# Nanobody substitutions against the mRNA interferase RelE

Target, RelE from Pseudomonadota: MIYSIEFDERALKEWKKLDSSIRDQFKNKLKKLQKNPHVESARLHGELSSCYKIKLRSSGYRLVYQVIHSEIVIFVIAIGKREASTAYTAANTRLVK

Starting binder, a 123-residue nanobody: EVQLVESGGGVVQPGGSLRLSCAASGFFISLRTMYWYRQAAGIERELIAAIDSDGDTNYVDSVKGRFTISRDNSENTMYLQMNSLRAEDTGLYYCAREYYRLKGGEVEESNIWGQGTLVTVSS

The site on RelE spans a strand (S4 to F7), helical residues including E9, R10, L12, W15 and K27, and a patch around I68, E71 and F75. The binder's CDR3 pairs with the strand backbone, CDR1 covers the patch, and CDR2 reaches target R10. Numbering is sequential along each chain and follows no antibody scheme.

All structures and binding effects here are computed rather than measured. Each round modifies the template, the best design so far, and is compared with it.

## Round 1: V107E

The substitution modeled here is V107E, and it appears to leave binding about the same. In CDR3, valine rests against target F7, L12 and W15. Glutamate trades that packing for a hydrogen bond to target W15 and a salt bridge with K27, while binder Y100 and G105 lose backbone hydrogen bonds. The gains and losses may cancel, and the template keeps valine.

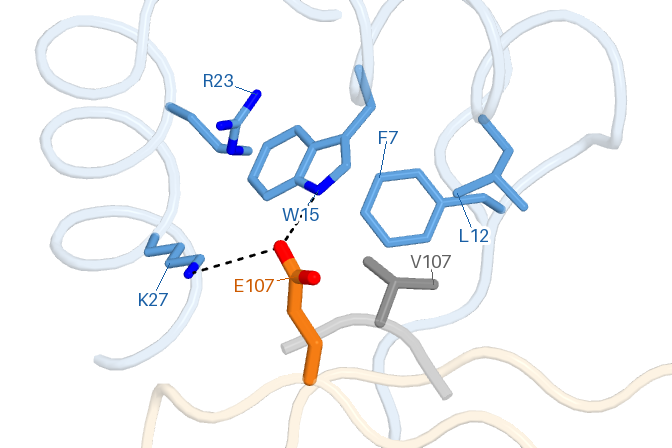
V107E, with the old side chain gray, the new one orange, and target F7, L12, W15, R23 and K27 blue. Only one of the repeated predictions is pictured each time, with dashes for its possible hydrogen bonds; the text goes by what most predictions agree on, which may be fewer bonds.

## Round 2: R32N

The R32N variant is predicted to bind far worse. This CDR1 arginine forms salt bridges with target E6 and E71. The variant cannot be placed reliably on the target, so its contacts are unknown, but a short, neutral amide could not replace those bridges. Arginine stays.

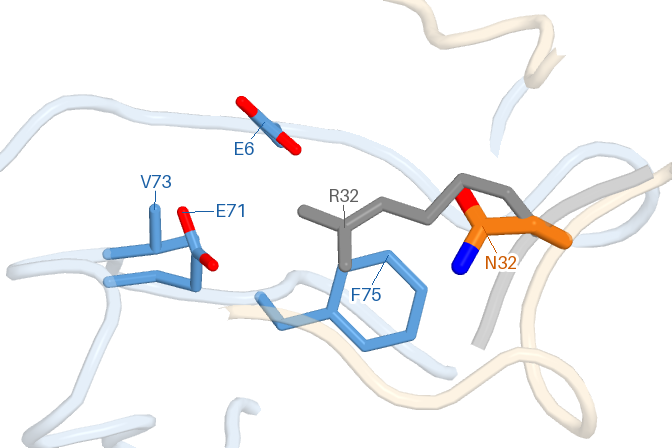
R32N with target E6, E71, V73 and F75.

## Round 3: Y99V

The thing to know about Y99V is that it strengthens the predicted interaction. The CDR3 tyrosine lies against target E6, which valine only grazes. Binder F27 gains packing with target E71, although binder D52 approaches the like-charged target E9. A smaller side chain may let neighboring loops settle better. Y99V enters the template.

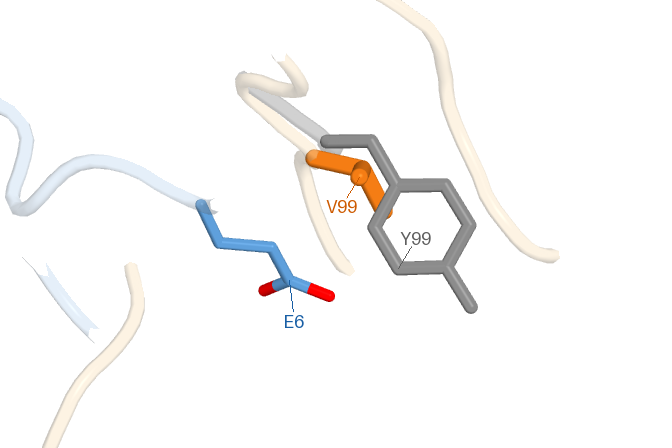
Y99V with target E6.

## Round 4: Y100W and G105W

Y100W with G105W, both in CDR3: probable large impairment. W100 keeps the backbone bond to target F7 and contact with L12, but loses packing against E9. W105 keeps the bond to target K27 and adds packing there. Binder F28 also leaves target I68. The added bulk may disturb the fit, but neither substitution can be blamed alone, and both are dropped.

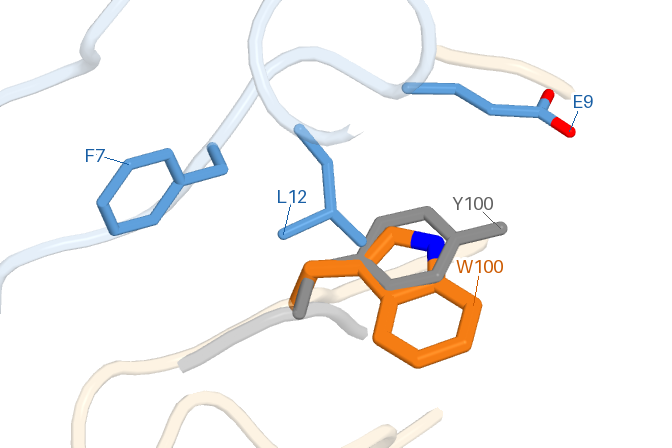
Y100W with target F7, E9 and L12.

## Round 5: R101Y

Predicted binding after R101Y is far weaker. The CDR3 arginine touches target S4 and forms a salt bridge with E6, whereas tyrosine just brushes I5 and E6. Losing the charge pair is the likely cause, and the template is unchanged.

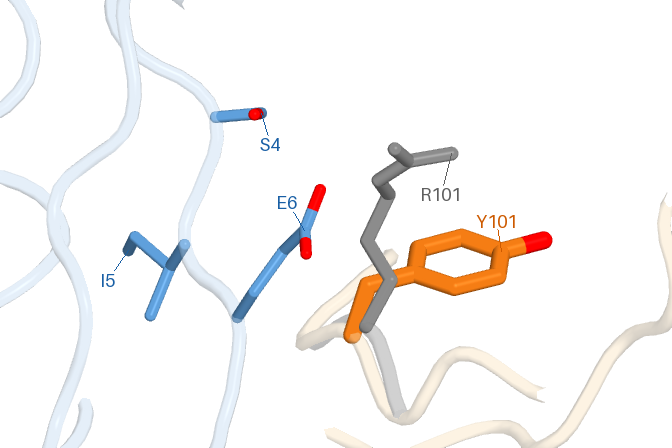
R101Y with target S4, I5 and E6.

## Round 6: R32K

When R32K is modeled, it appears to impair binding severely. Lysine keeps the positive charge yet bridges neither target E6 nor E71, and only skims F75. Binder R97 picks up target E71, but binder F27 and F28 lose contacts. The position probably needs arginine's reach and broad guanidinium group, and R32 is retained.

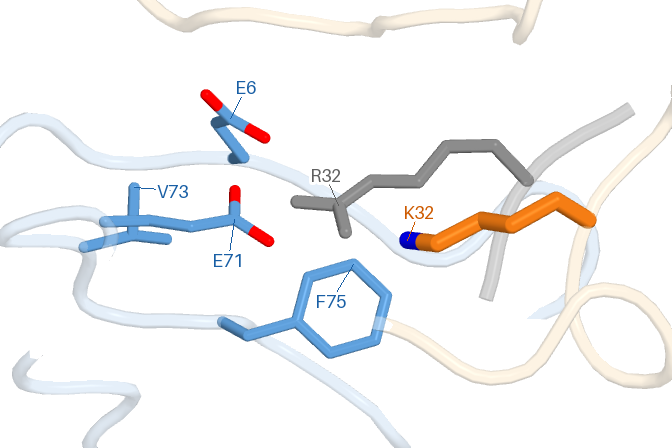
R32K with target E6, E71, V73 and F75.

## Round 7: R32S

The R32S variant is expected to bind far worse. Serine makes no lasting target contact in place of the salt bridges, and binder F27 and F28 lose their hold on target E71. A new hydrogen bond from binder S53 to target E9 apparently cannot compensate. Serine is not kept.

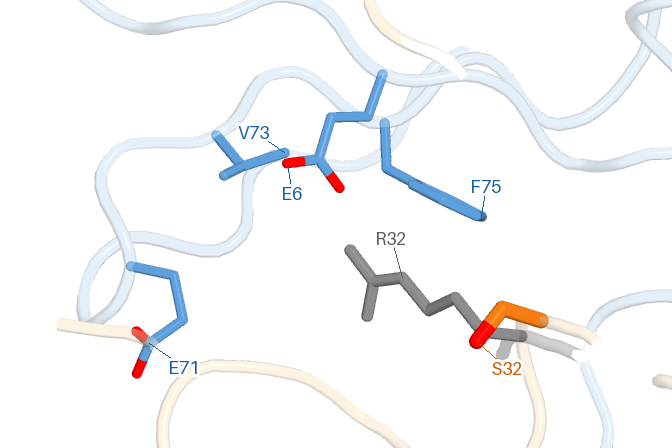
R32S with target E6, E71, V73 and F75.

## Round 8: R32N and Y100F

Together, R32N and Y100F weaken the computed interaction. N32 replaces the salt bridges with hydrogen bonds to the target backbone at F7 and E9. F100 preserves tyrosine's backbone bond to target F7 and its packing against E9 and L12. The setback is milder than in round 2, but the template also differs, so Y100F cannot be credited. Neither is adopted.

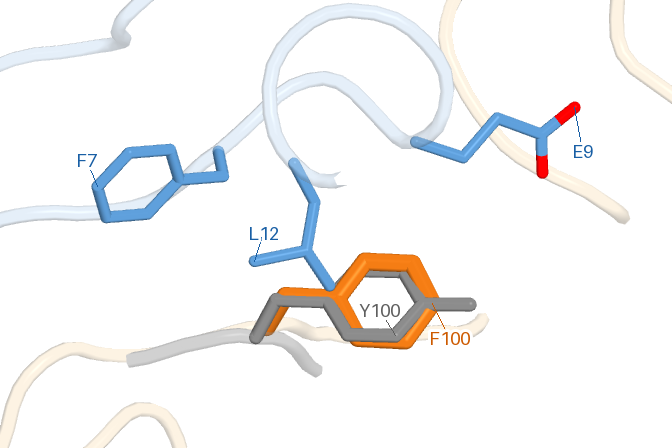
Y100F with target F7, E9 and L12.

## Round 9: S30E

S30E in CDR1: probable impairment. Glutamate packs against target V96, which serine hardly reaches, but binder F28 loses target I68 and binder E98 nears target E9. Extra negative charge may be unwelcome in a loop that faces acidic residues. The template keeps serine.

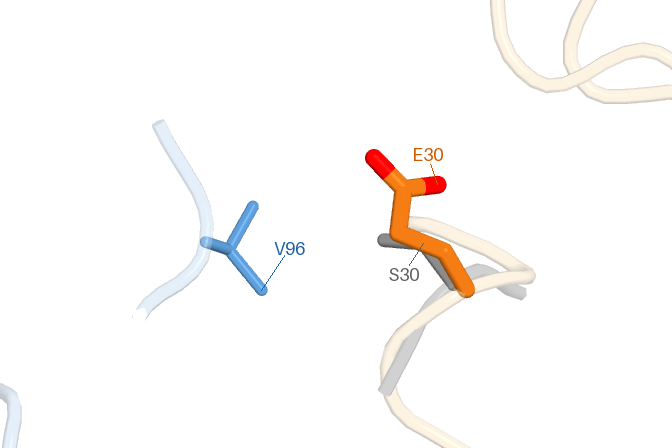
S30E with target V96.

## Round 10: F28I and R101Y

Modeled binding after F28I and R101Y is much weaker. In CDR1, I28 retains the backbone hydrogen bond to target E71 but packs there instead of against I68. Y101 lies against target E6 without a salt bridge. R101Y alone is already very costly, so the effect of F28I is unresolved. Both are discarded.

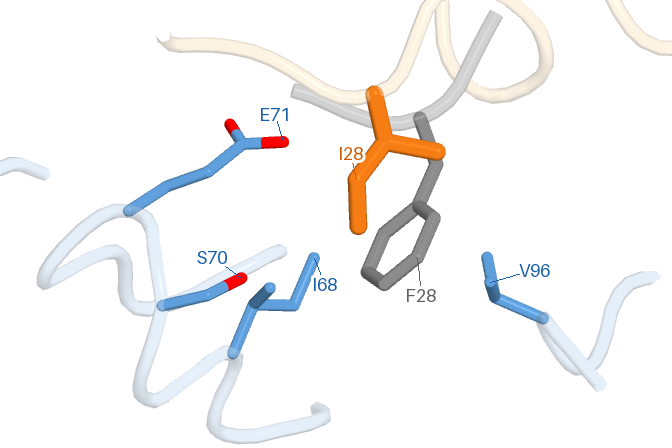
F28I with target I68, S70, E71 and V96.

## Round 11: N111T

What is modeled in this case is N111T, and it appears to enhance binding. Neither asparagine nor threonine at this CDR3 position touches the target consistently, so contacts do not explain the gain. The branched threonine might help support the loop's shape. N111T joins the template.

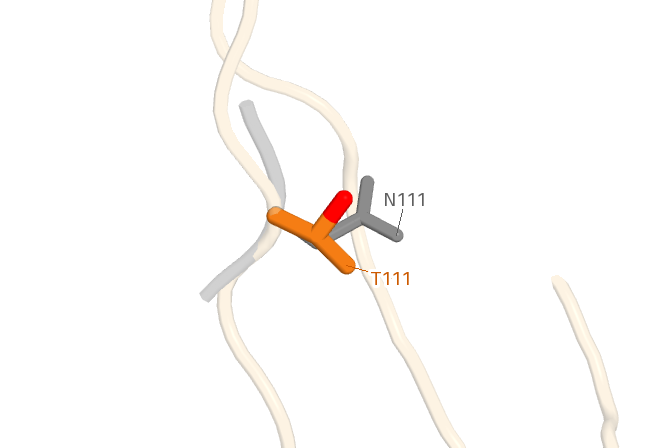
N111T, with no target residue close enough to draw.

## Round 12: F27W and D54N

The variant with F27W and D54N is predicted to bind about as well. In CDR1, tryptophan meets target E71 as phenylalanine does. In CDR2, asparagine turns the salt bridge with target R10 into a hydrogen bond. Both may be tolerated, or their effects may offset each other. The template stays as it is.

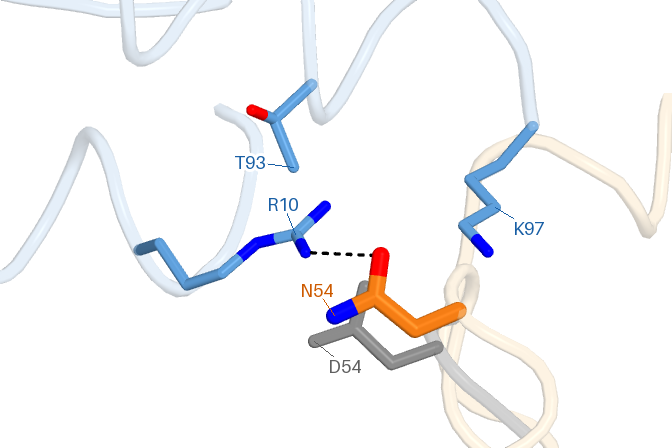
D54N with target R10, T93 and K97.

## Round 13: R101Y

On the template carrying T111, R101Y greatly weakens the predicted interaction. Tyrosine rests on target E6 but gives up arginine's salt bridge there and its contact with S4. Aromatic packing seems a poor replacement for complementary charge, and R101 remains.

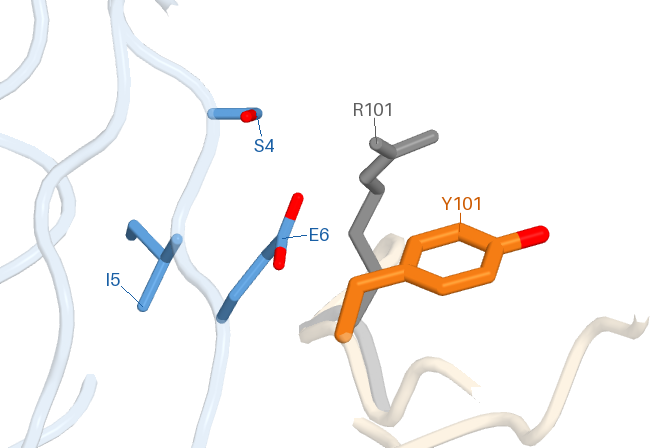
R101Y with target S4, I5 and E6.

## Round 14: L102N

L102N in CDR3: probable large impairment. Asparagine keeps leucine's backbone bond and packing with target I5 but loses contact with K27. Leucine plausibly suits the nonpolar stem of that lysine, while a polar amide would be costly to bury. The template keeps leucine.

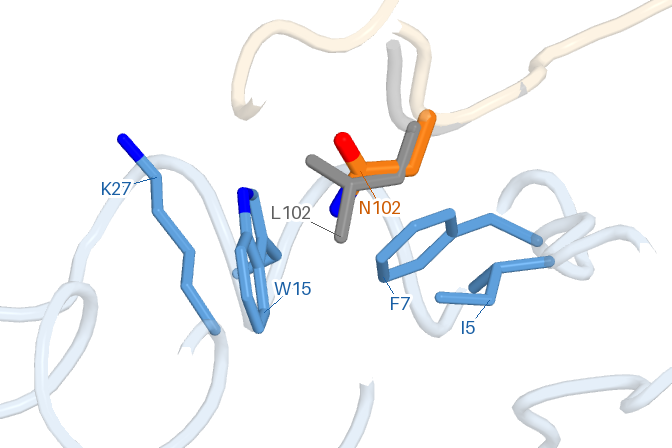
L102N with target I5, F7, W15 and K27.

## Round 15: F28P

Computed binding after F28P is weaker. Phenylalanine sits against target I68 and E71, with a backbone hydrogen bond to E71. Proline, which has neither an aromatic ring nor a backbone NH, scarcely reaches E71. A new salt bridge from binder R97 to that glutamate seems insufficient, and F28 stays.

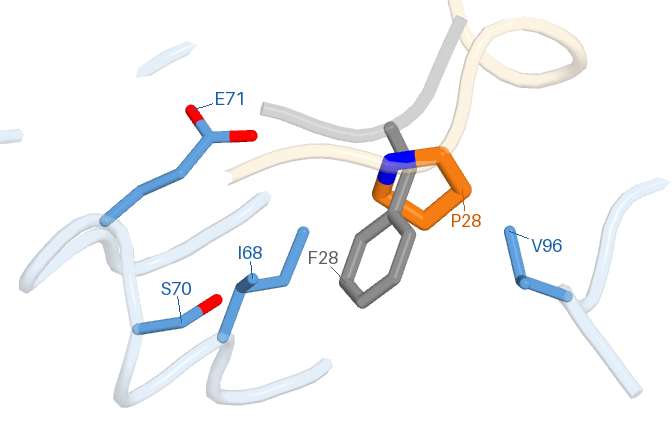
F28P with target I68, S70, E71 and V96.

## Round 16: D56R and E98R

Modeled together, D56R in CDR2 and E98R in CDR3 appear to enhance binding. Neither position holds a stable target contact before or after. Replacing two acids with arginines may improve longer-range attraction to the site's glutamates, and binder E98 does approach target E9 in rounds 4 and 9. The individual contributions are unknown, and both are carried forward.

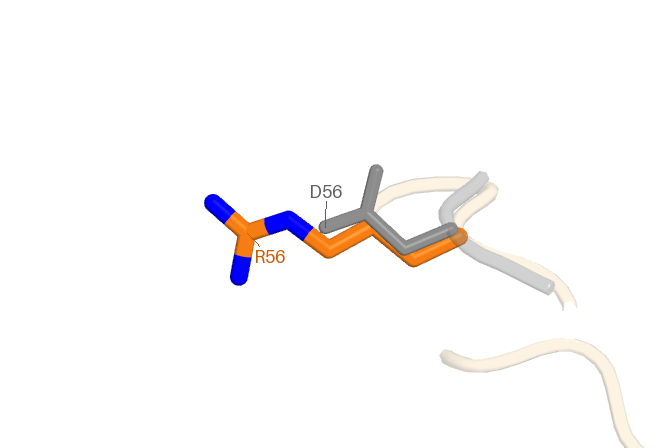
D56R, with no target residue close enough to draw.

## The design with D56R, E98R, Y99V and N111T

The best design overall: EVQLVESGGGVVQPGGSLRLSCAASGFFISLRTMYWYRQAAGIERELIAAIDSDGRTNYVDSVKGRFTISRDNSENTMYLQMNSLRAEDTGLYYCARRVYRLKGGEVEESTIWGQGTLVTVSS

It is predicted to bind far better than the starting nanobody, and its interface is modeled with confidence.

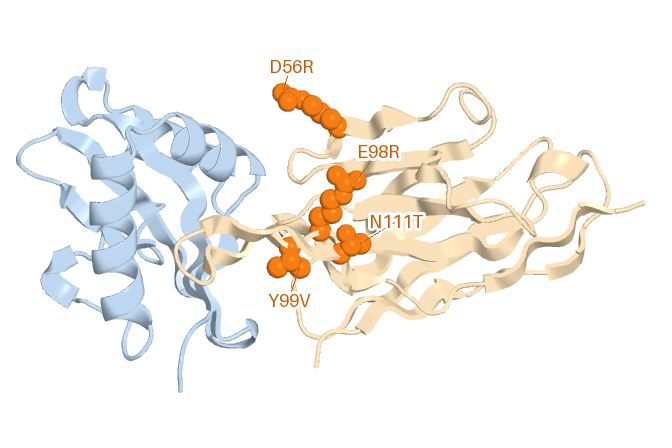
The final complex, with RelE pale blue, the binder pale orange, and the substituted side chains as orange spheres.

## What RelE wants from a binder

The predictions favor arginine facing the target's acidic residues: binder R32 bridges target E6 and E71, while binder R97 and R101 also pair with E6. Around these charges they favor nonpolar packing and intact backbone bonds, with binder F28 against target I68 and E71, Y100 along target F7 and L12, and L102 against target I5 and K27.

They also favor valine over tyrosine at binder position 99, threonine at 111, and arginines at 56 and 98 as a pair. Position 107 accepts valine or glutamate, and F27W with D54N is tolerated.

The predictions argue against replacing binder R32, even with lysine, and against tyrosine at 101, asparagine at 102, proline at 28, glutamate at 30, or tryptophans at 100 and 105 together.